A binder for the Hpt domain-containing protein from Maritalea faces a mixed chemical problem: it must cover hydrophobic side chains on a largely helical surface while accommodating the polar and charged groups around them.

Target sequence: MANAASRVVQKSTGHTSEGHERWIDLVFLGRQTMGNKSLEIEILKLFRSQLDIHLSQLAHLEDDTQLRVRLHTIKGAAHGVGAIEVGQLAAKAEKELLDTGHVQPSAMNRLRYAVQQTSDFIGELLTTK

The starting minibinder, 87 residues long: SEKDLKKQEKKNKKKIKVLRKIAKLMEELDKGKYTEKEALEELKKFIEEEMDDDDELAKKLKKLLDKAEKNKDDDNALAEIFFALLQ

Backbone model:
């Protein structure tokens, strides 16, 4: 159950960062992949590619409907892989948009930062052997 | 019981097989082999050929595909199906 998470944590100790579970909860992801390590790696690659696409699309949105759809999509993908911070920030931004009709620039900046940090974290996991 | 363990292992293997098929389609979409619509049709064919109509995972996949077809402006539907299955 926790063996995949323990191994990944050991491989990432070269960074000495705390709180990596906020970027990707590897225990959760290991459970969703039922211990299949090659599938876990494939999912992380796919999710990183999706984060890059979402980040680019957010920069070019022209209406609130497109923005809401993108925030909802980011939230769903993040919840699927255990990207806790991205998921929470996307959900918060989506709720703000639905409640008030817009999203504060600071909320979007926090989401962008979490997306970038999560993408970088995955990159380090995938290049550490 | 041994029966329960074998049933769970069969379900796990089936879910992994489905996830790998979708991941392959996503890769081929990125390479330009398929449009989004064509990739969704390939997934539909896979479900029809490899899964029973009363299979719970097949029913979930069919619901996700129906939703994707109704949102024809969604250019990321295959990825959304993939990550929804992880939840």
């Amino acid at each position: 159950m926790a063996n995949a998470a323990s191994r990944v944590v050991q491989k990432s100790t070269g960074h000495t960062s705390e709180g990596h579970e906020r970027w990707i909860d590897l225990v959760f992801l290991g459970r969703q992949t039922m211990g299949n390590k090659s599938l876990e790696i494939e999912i992380l690659k796919l999710f990183r590619s999706q984060l890059d696409i979402h980040l680019s699309q957010l920069a070019h949105l022209e209406d609130d409907t497109q923005l809401r759809v993108r925030l909802h999509t980011i939230k769903g993908a993040a919840h699927g892989v255990g990207a806790i911070e991205v998921g929470q920030l996307a959900a918060k931004a989506e709720k703000e948009l639905l409640d008030t009709g817009h999203v504060q620039p600071s909320a979007m900046n926090r989401l962008r930062y979490a997306v970038q940090q999560t993408s970088d974290f995955i990159g380090e996991l995938l290049t550490t052997k | 019981s041994e029966k329960d363990l074998k049933k769970q292992e069969k379900k796990n293997k089936k879910k992994i097989k489905v996830l790998r098929k979708i991941a392959k389609l996503m890769e081929e979409l990125d390479k330009g082999k398929y449009t989004e619509k064509e990739a969704l049709e390939e997934l539909k064919k896979f479900i029809e050929e490899e899964m029973d109509d009363d299979d719970e995972l097949a029913k979930k996949l069919k619901k996700l595909l129906d939703k994707a077809e109704k949102n024809k402006d969604d250019d990321n539907a295959l990825a959304e199906i993939f990550f929804a299955l992880l939840q």

All structures and outcomes here are computed from predicted interfaces, not measured. Each step mutates the reference, the best binder so far, which is initially the starting design.

Step 1 is L19E/M26I/F82M. Binder Leu19 rests on target Leu39, Met26 on target Leu46, and Phe82 on target Ile43 and Leu46. Predicted binding is much weaker. All three replacements keep the same partners, so the contacts do not explain the loss, though a carboxylate beside leucine may be costly.

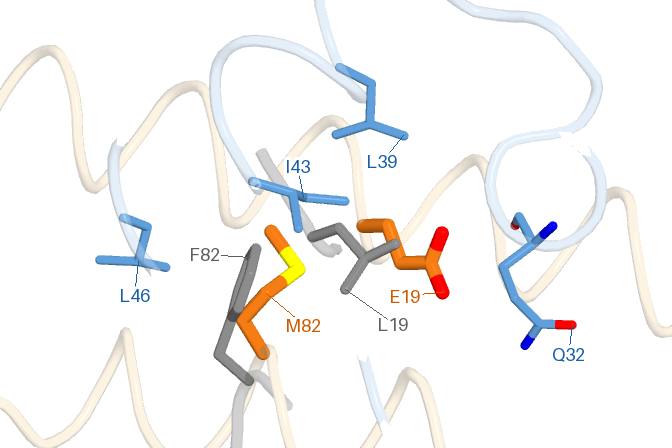
F82M and L19E, with old side chains gray, new ones orange, and target Leu39, Ile43 and Leu46 blue. In every panel, a dashed line is a polar contact in that particular model; the text counts only contacts that most of the models share.

Step 2, E80S/F82Y/L86F, changes Phe82 along with Glu80, which hydrogen-bonds to target Thr73, and Leu86, which meets target Ile43 and Gly80 and makes a backbone hydrogen bond to Gln32. The calculation strongly disfavors it. No reliable pose emerges; perhaps the added hydroxyl and ring crowd the surface around target Ile43.

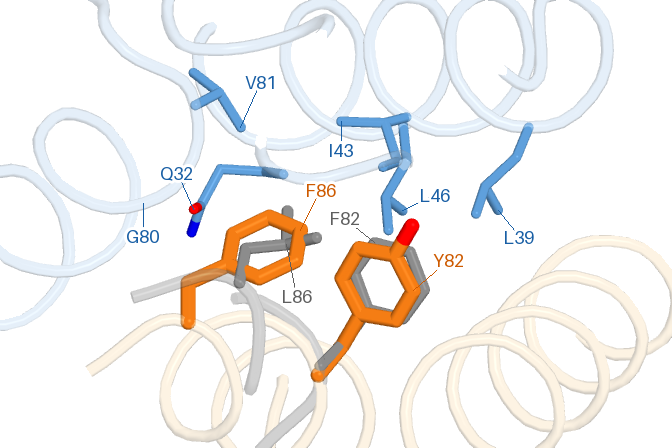
L86F and F82Y near target Gln32, Ile43, Leu46 and Gly80.

Step 3 is R20S/A23E/A79G. Binder Arg20 hydrogen-bonds to target Asn36 and Ser38, touches Leu39 and forms a salt bridge with Glu42; the two alanines touch target Glu42 and Gln50, respectively. Predicted binding weakens sharply, and the pose is uncertain. Removing a positive charge and adding a negative one near target Glu42 plausibly creates repulsion.

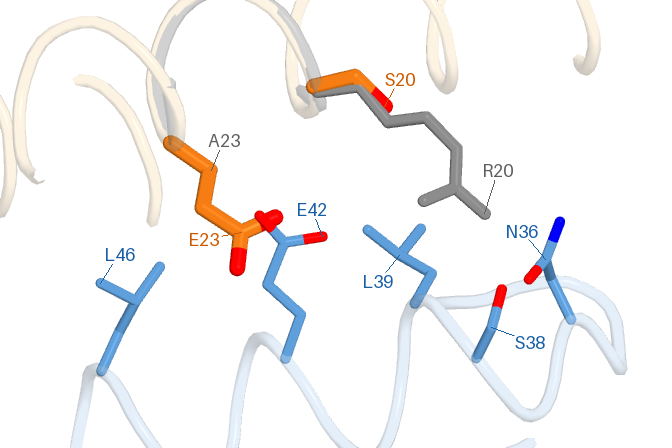
R20S and A23E, laid onto the earlier pose, near target Asn36, Ser38 and Glu42.

Step 4 is A79M/F83Y/Q87E. Binder Ala79 adjoins target Gln50, Phe83 sits among target Phe47, Gln50, Ala77 and Val81, and Gln87 touches target His79 and hydrogen-bonds to the Gly76 backbone. The calculation disfavors the variant. Met79 adds target Thr73, but Tyr83 loses target Phe47 and Gln50, and the hydrogen bonds from binder positions 76 and 87 disappear. The tyrosine hydroxyl may suit this largely nonpolar pocket poorly.

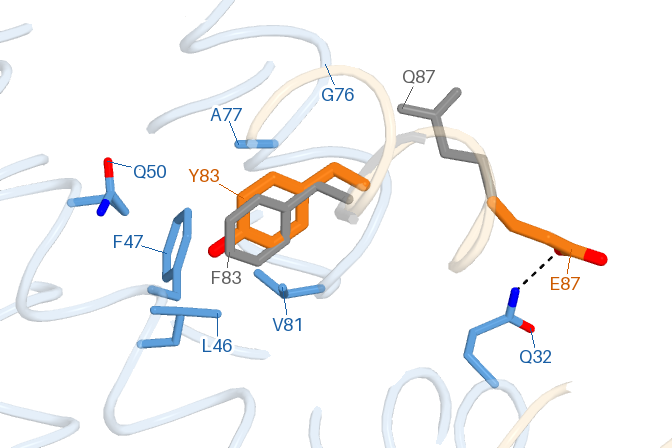
F83Y and Q87E near target Phe47, Gln50, Gly76 and Val81.

Step 5, N12L/A79Y/Q87L, replaces residues touching target Met34, Gln50 and His79, respectively. Predicted binding is far weaker. The pose shifts, and Leu12 gains target Thr33, Leu39 and Ile43, but hydrogen bonds to target Ser38, Gln50 and Gly76 vanish. Bulky Tyr79, now reaching target His54, may displace the binder.

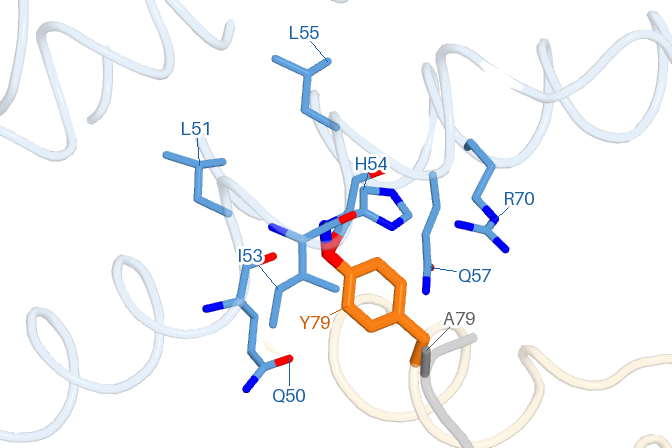
A79Y near target Gln50 and His54, with the old binder laid onto the new pose.

Step 6 is K15Y/M26A/Q87S. Binder Lys15 grazes target Met34, Met26 covers target Leu46, and Gln87 bonds to target Gly76. The calculation heavily disfavors the combination. All three replacements only brush the target, and binder Glu80 loses target Thr73. The shorter side chains at 26 and 87 probably cannot span the gap.

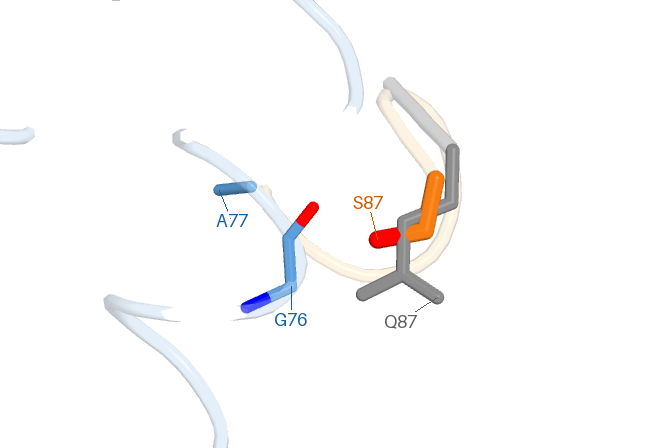
Q87S near target Gly76 and Ala77, with the old binder laid onto the new pose.

Step 7, K15N/M26L/N76D, revisits Lys15 and Met26 and changes Asn76, a loop residue hydrogen-bonded to target Gln50. Predicted binding is weaker. Asn15 makes no lasting contact, Leu26 retains target Leu46, and Asp76 turns to a salt bridge with target Arg70. That ion pair may not repay the lost hydrogen bond and reduced contact with target Thr73.

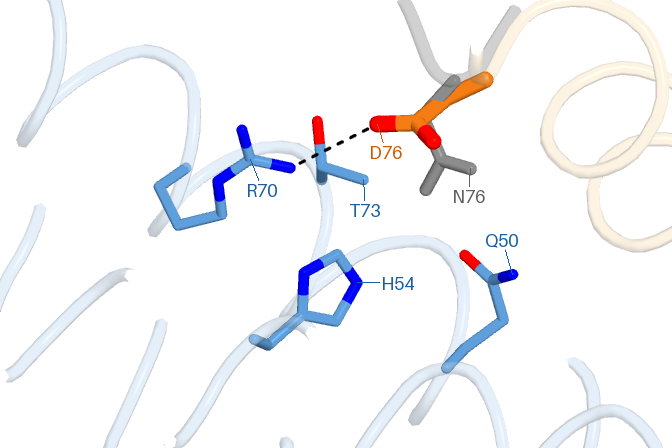
N76D near target Gln50, Arg70 and Thr73.

Step 8, N76Y/A79Y/F83L, replaces three residues that all contact target Gln50. It is strongly disfavored by the calculation, which finds no dependable pose. Two tyrosines may be too bulky here.

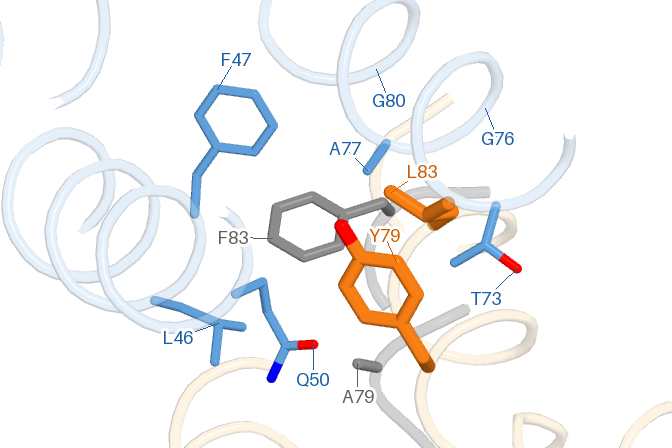
F83L and A79Y near target Phe47, Gln50 and Ala77.

Step 9 is N12R/A23L/F83L. Binder Asn12 touches target Met34, Ala23 touches target Glu42, and Phe83 fills the pocket beside target Phe47. Predicted binding is stronger, and all three mutations enter the reference. In a shifted pose, Arg12 and Leu23 keep those partners, while Leu83 meets target Leu46, Gln50 and Ala77. Binder Glu9 and Lys13 gain target Met34, and Ile16 gains target Thr33. This broader coverage may outweigh Leu19 leaving target Leu39 and Arg20 losing target Ser38 and Glu42, but no single mutation can be credited.

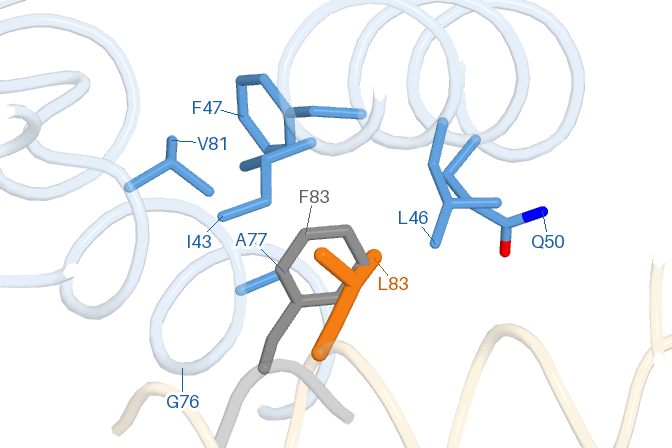
F83L among target Leu46, Phe47, Gln50 and Ala77.

Step 10, N76D/F82L/L83I, alters the hydrogen-bond partner of target Gln50 and two residues lying against target Leu46. Predicted binding falls steeply, with no trustworthy pose. Losing the ring at 82 and adding a β-branch at 83 may spoil the fit of binder helix 4.

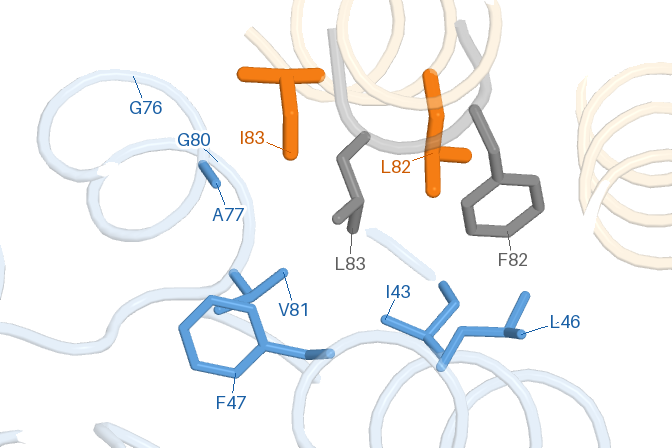
L83I and F82L near target Ile43, Leu46 and Phe47.

Step 11 is R12K/R20E/K44E. Binder Arg12 lies against target Met34, Arg20 hydrogen-bonds to target Asn36, and Lys44, in helix 2, has no regular target partner. Predicted binding is essentially unchanged, so the reference stays. Both contacts survive, and Lys12 adds a hydrogen bond to the target's Arg31 backbone. Charge reversal at 20 may be tolerable because its salt bridge is already gone.

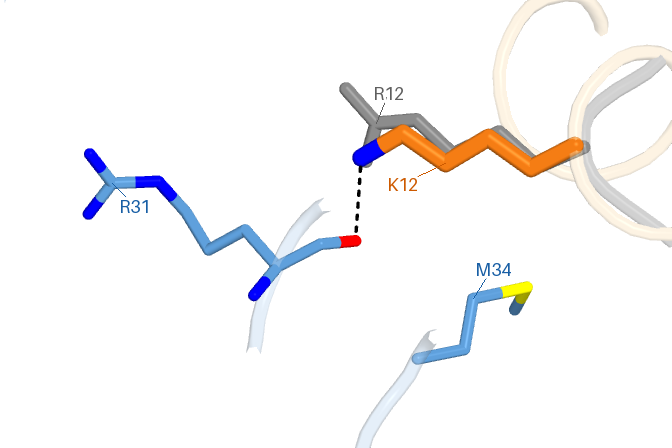
R12K near target Arg31 and Met34.

Step 12, E9R/R20Q/L83F, changes residues contacting target Met34, Asn36 and the pocket around Ala77, respectively. The calculation favors it, and it becomes the reference. Arg9 keeps target Met34, while Gln20 only skims target Asn36 and Leu39. The restored Phe83 adds target Phe47 and Val81, and binder Leu86 also reaches that valine. Fuller occupation of the pocket is a likely reason, although the mutations are not tested separately.

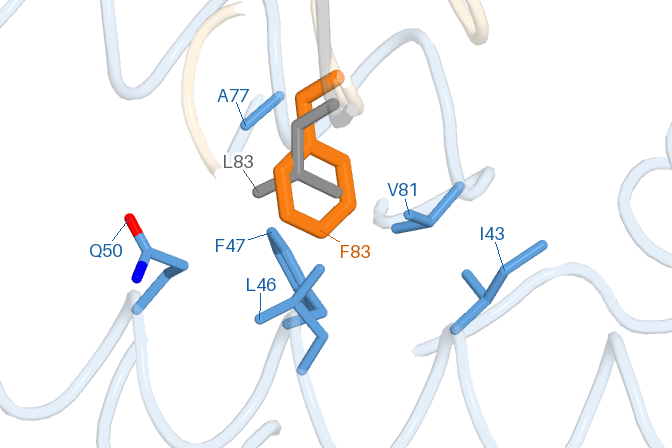
L83F among target Leu46, Phe47, Ala77 and Val81.

Step 13 is I16V/N76E/Q87N. Binder Ile16 meets target Thr33, Met34 and Leu39, Asn76 bonds to target Gln50, and Gln87 now rests on target Gly76. Predicted binding weakens. Val16 and Glu76 keep their partners, and Asn87 hydrogen-bonds to the target backbone at Gly76 and Gly80, but binder Leu86 loses target Val81. Looser packing may be responsible, though the contacts offer little explanation.

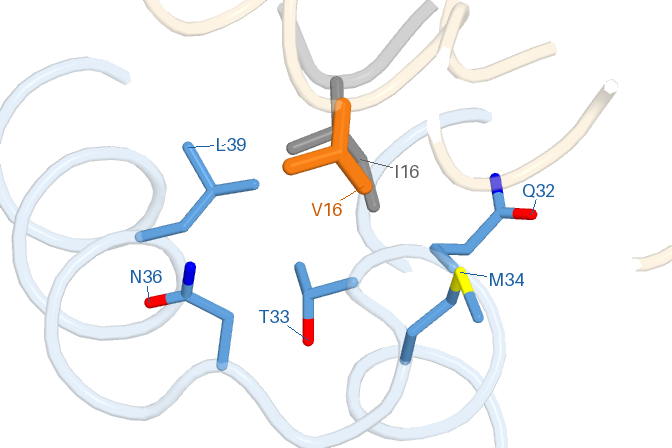
I16V near target Thr33, Met34 and Leu39.

Step 14, R12E/I16R/F83M, replaces two neighbors of target Met34 and the ring in the pocket. The calculation disfavors it. Glu12 and Arg16 touch only target Met34, Met83 misses target Gln50 and Val81, and binder Arg9, Ala79 and Leu86 also lose contacts. Flexible chains probably fill these spaces less well than isoleucine and phenylalanine.

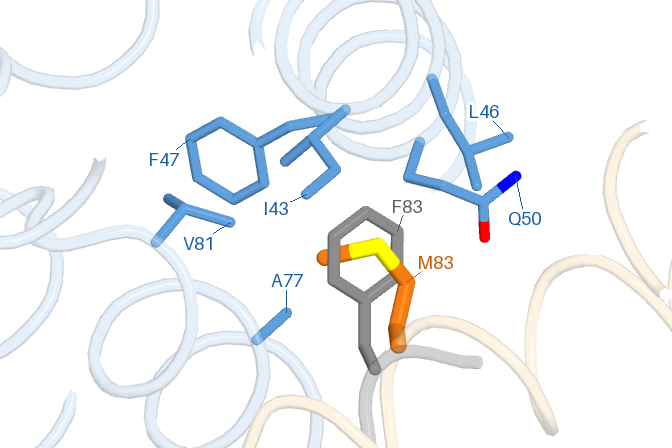
F83M among target Phe47, Gln50, Ala77 and Val81.

Step 15 is K13E/N76H/A79M. Binder Lys13 touches target Met34, while Asn76 and Ala79 share target Gln50. Weaker binding is predicted. Glu13 keeps its partner and Met79 adds target Leu46, but His76 lies against target Ile53 without the hydrogen bond to Gln50. The extra packing may not compensate for that bond.

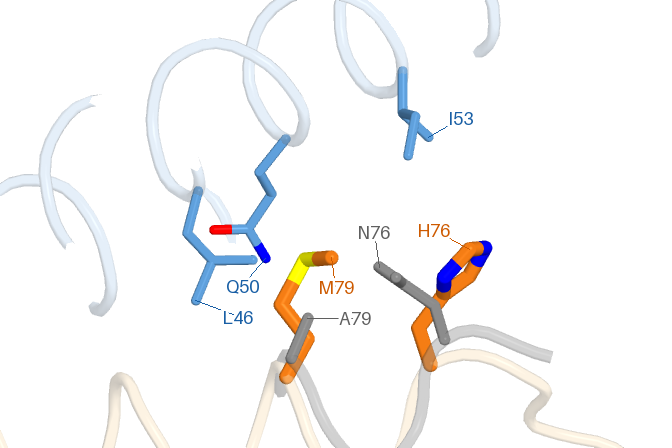
A79M and N76H near target Leu46, Gln50 and Ile53.

Step 16 is R12H/Q20H/L86I. Binder Arg12 touches target Met34, Gln20 grazes target Asn36 and Leu39, and Leu86 lies against target Ile43, Gly80 and Val81. Predicted binding is much weaker. His12 hydrogen-bonds to the target's Gln32 backbone and His20 to target Asn36, yet Ile86 misses target Val81 and Arg9 leaves target Met34. Close nonpolar fit may matter more than these new bonds.

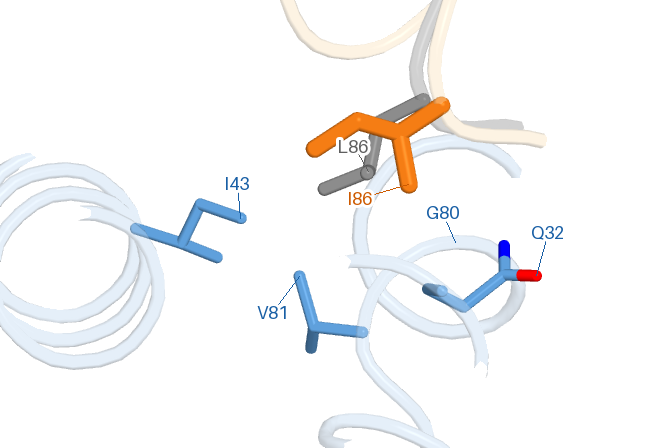
L86I near target Gln32, Ile43, Gly80 and Val81.

The best design comes from step 12 and is strongly favored over the start by the calculation. With position 83 back to phenylalanine, its net mutations are E9R/N12R/R20Q/A23L.

Final sequence: SEKDLKKQRKKRKKKIKVLQKILKLMEELDKGKYTEKEALEELKKFIEEEMDDDDELAKKLKKLLDKAEKNKDDDNALAEIFFALLQ

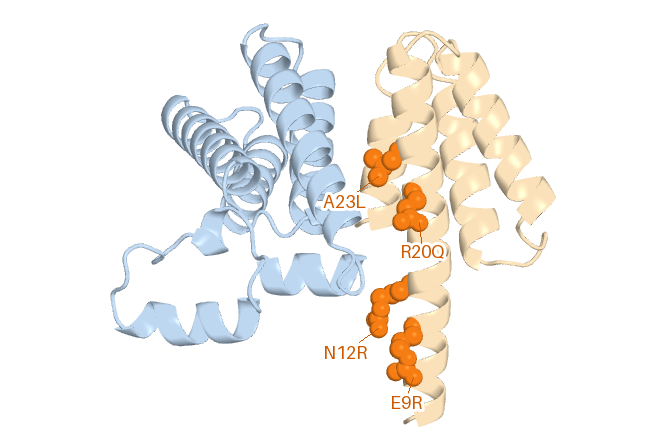
The final complex, with the target pale blue, the binder pale orange, and side chains that differ from the start as orange spheres.

The predictions favor a hydrophobic core on binder helix 4: Phe82 over target Ile43 and Leu46, Phe83 among target Phe47, Ala77 and Val81, and Leu86 against target Ile43, Gly80 and Val81. Beside it, they favor a small Ala79 and a hydrogen-bonding Asn76 at target Gln50, with Gln87 reaching target Gly76. On helix 1, long side chains at 9, 12 and 13 surround target Met34, while nonpolar Ile16, Leu23 and Met26 cover target Leu39, Glu42 and Leu46, respectively.

Because the mutations come in groups, what to avoid is an inference: bulk at 79, replacing Asn76, Phe82 or Leu86, shortening 26 or 87, and adding polar contacts at the expense of packing.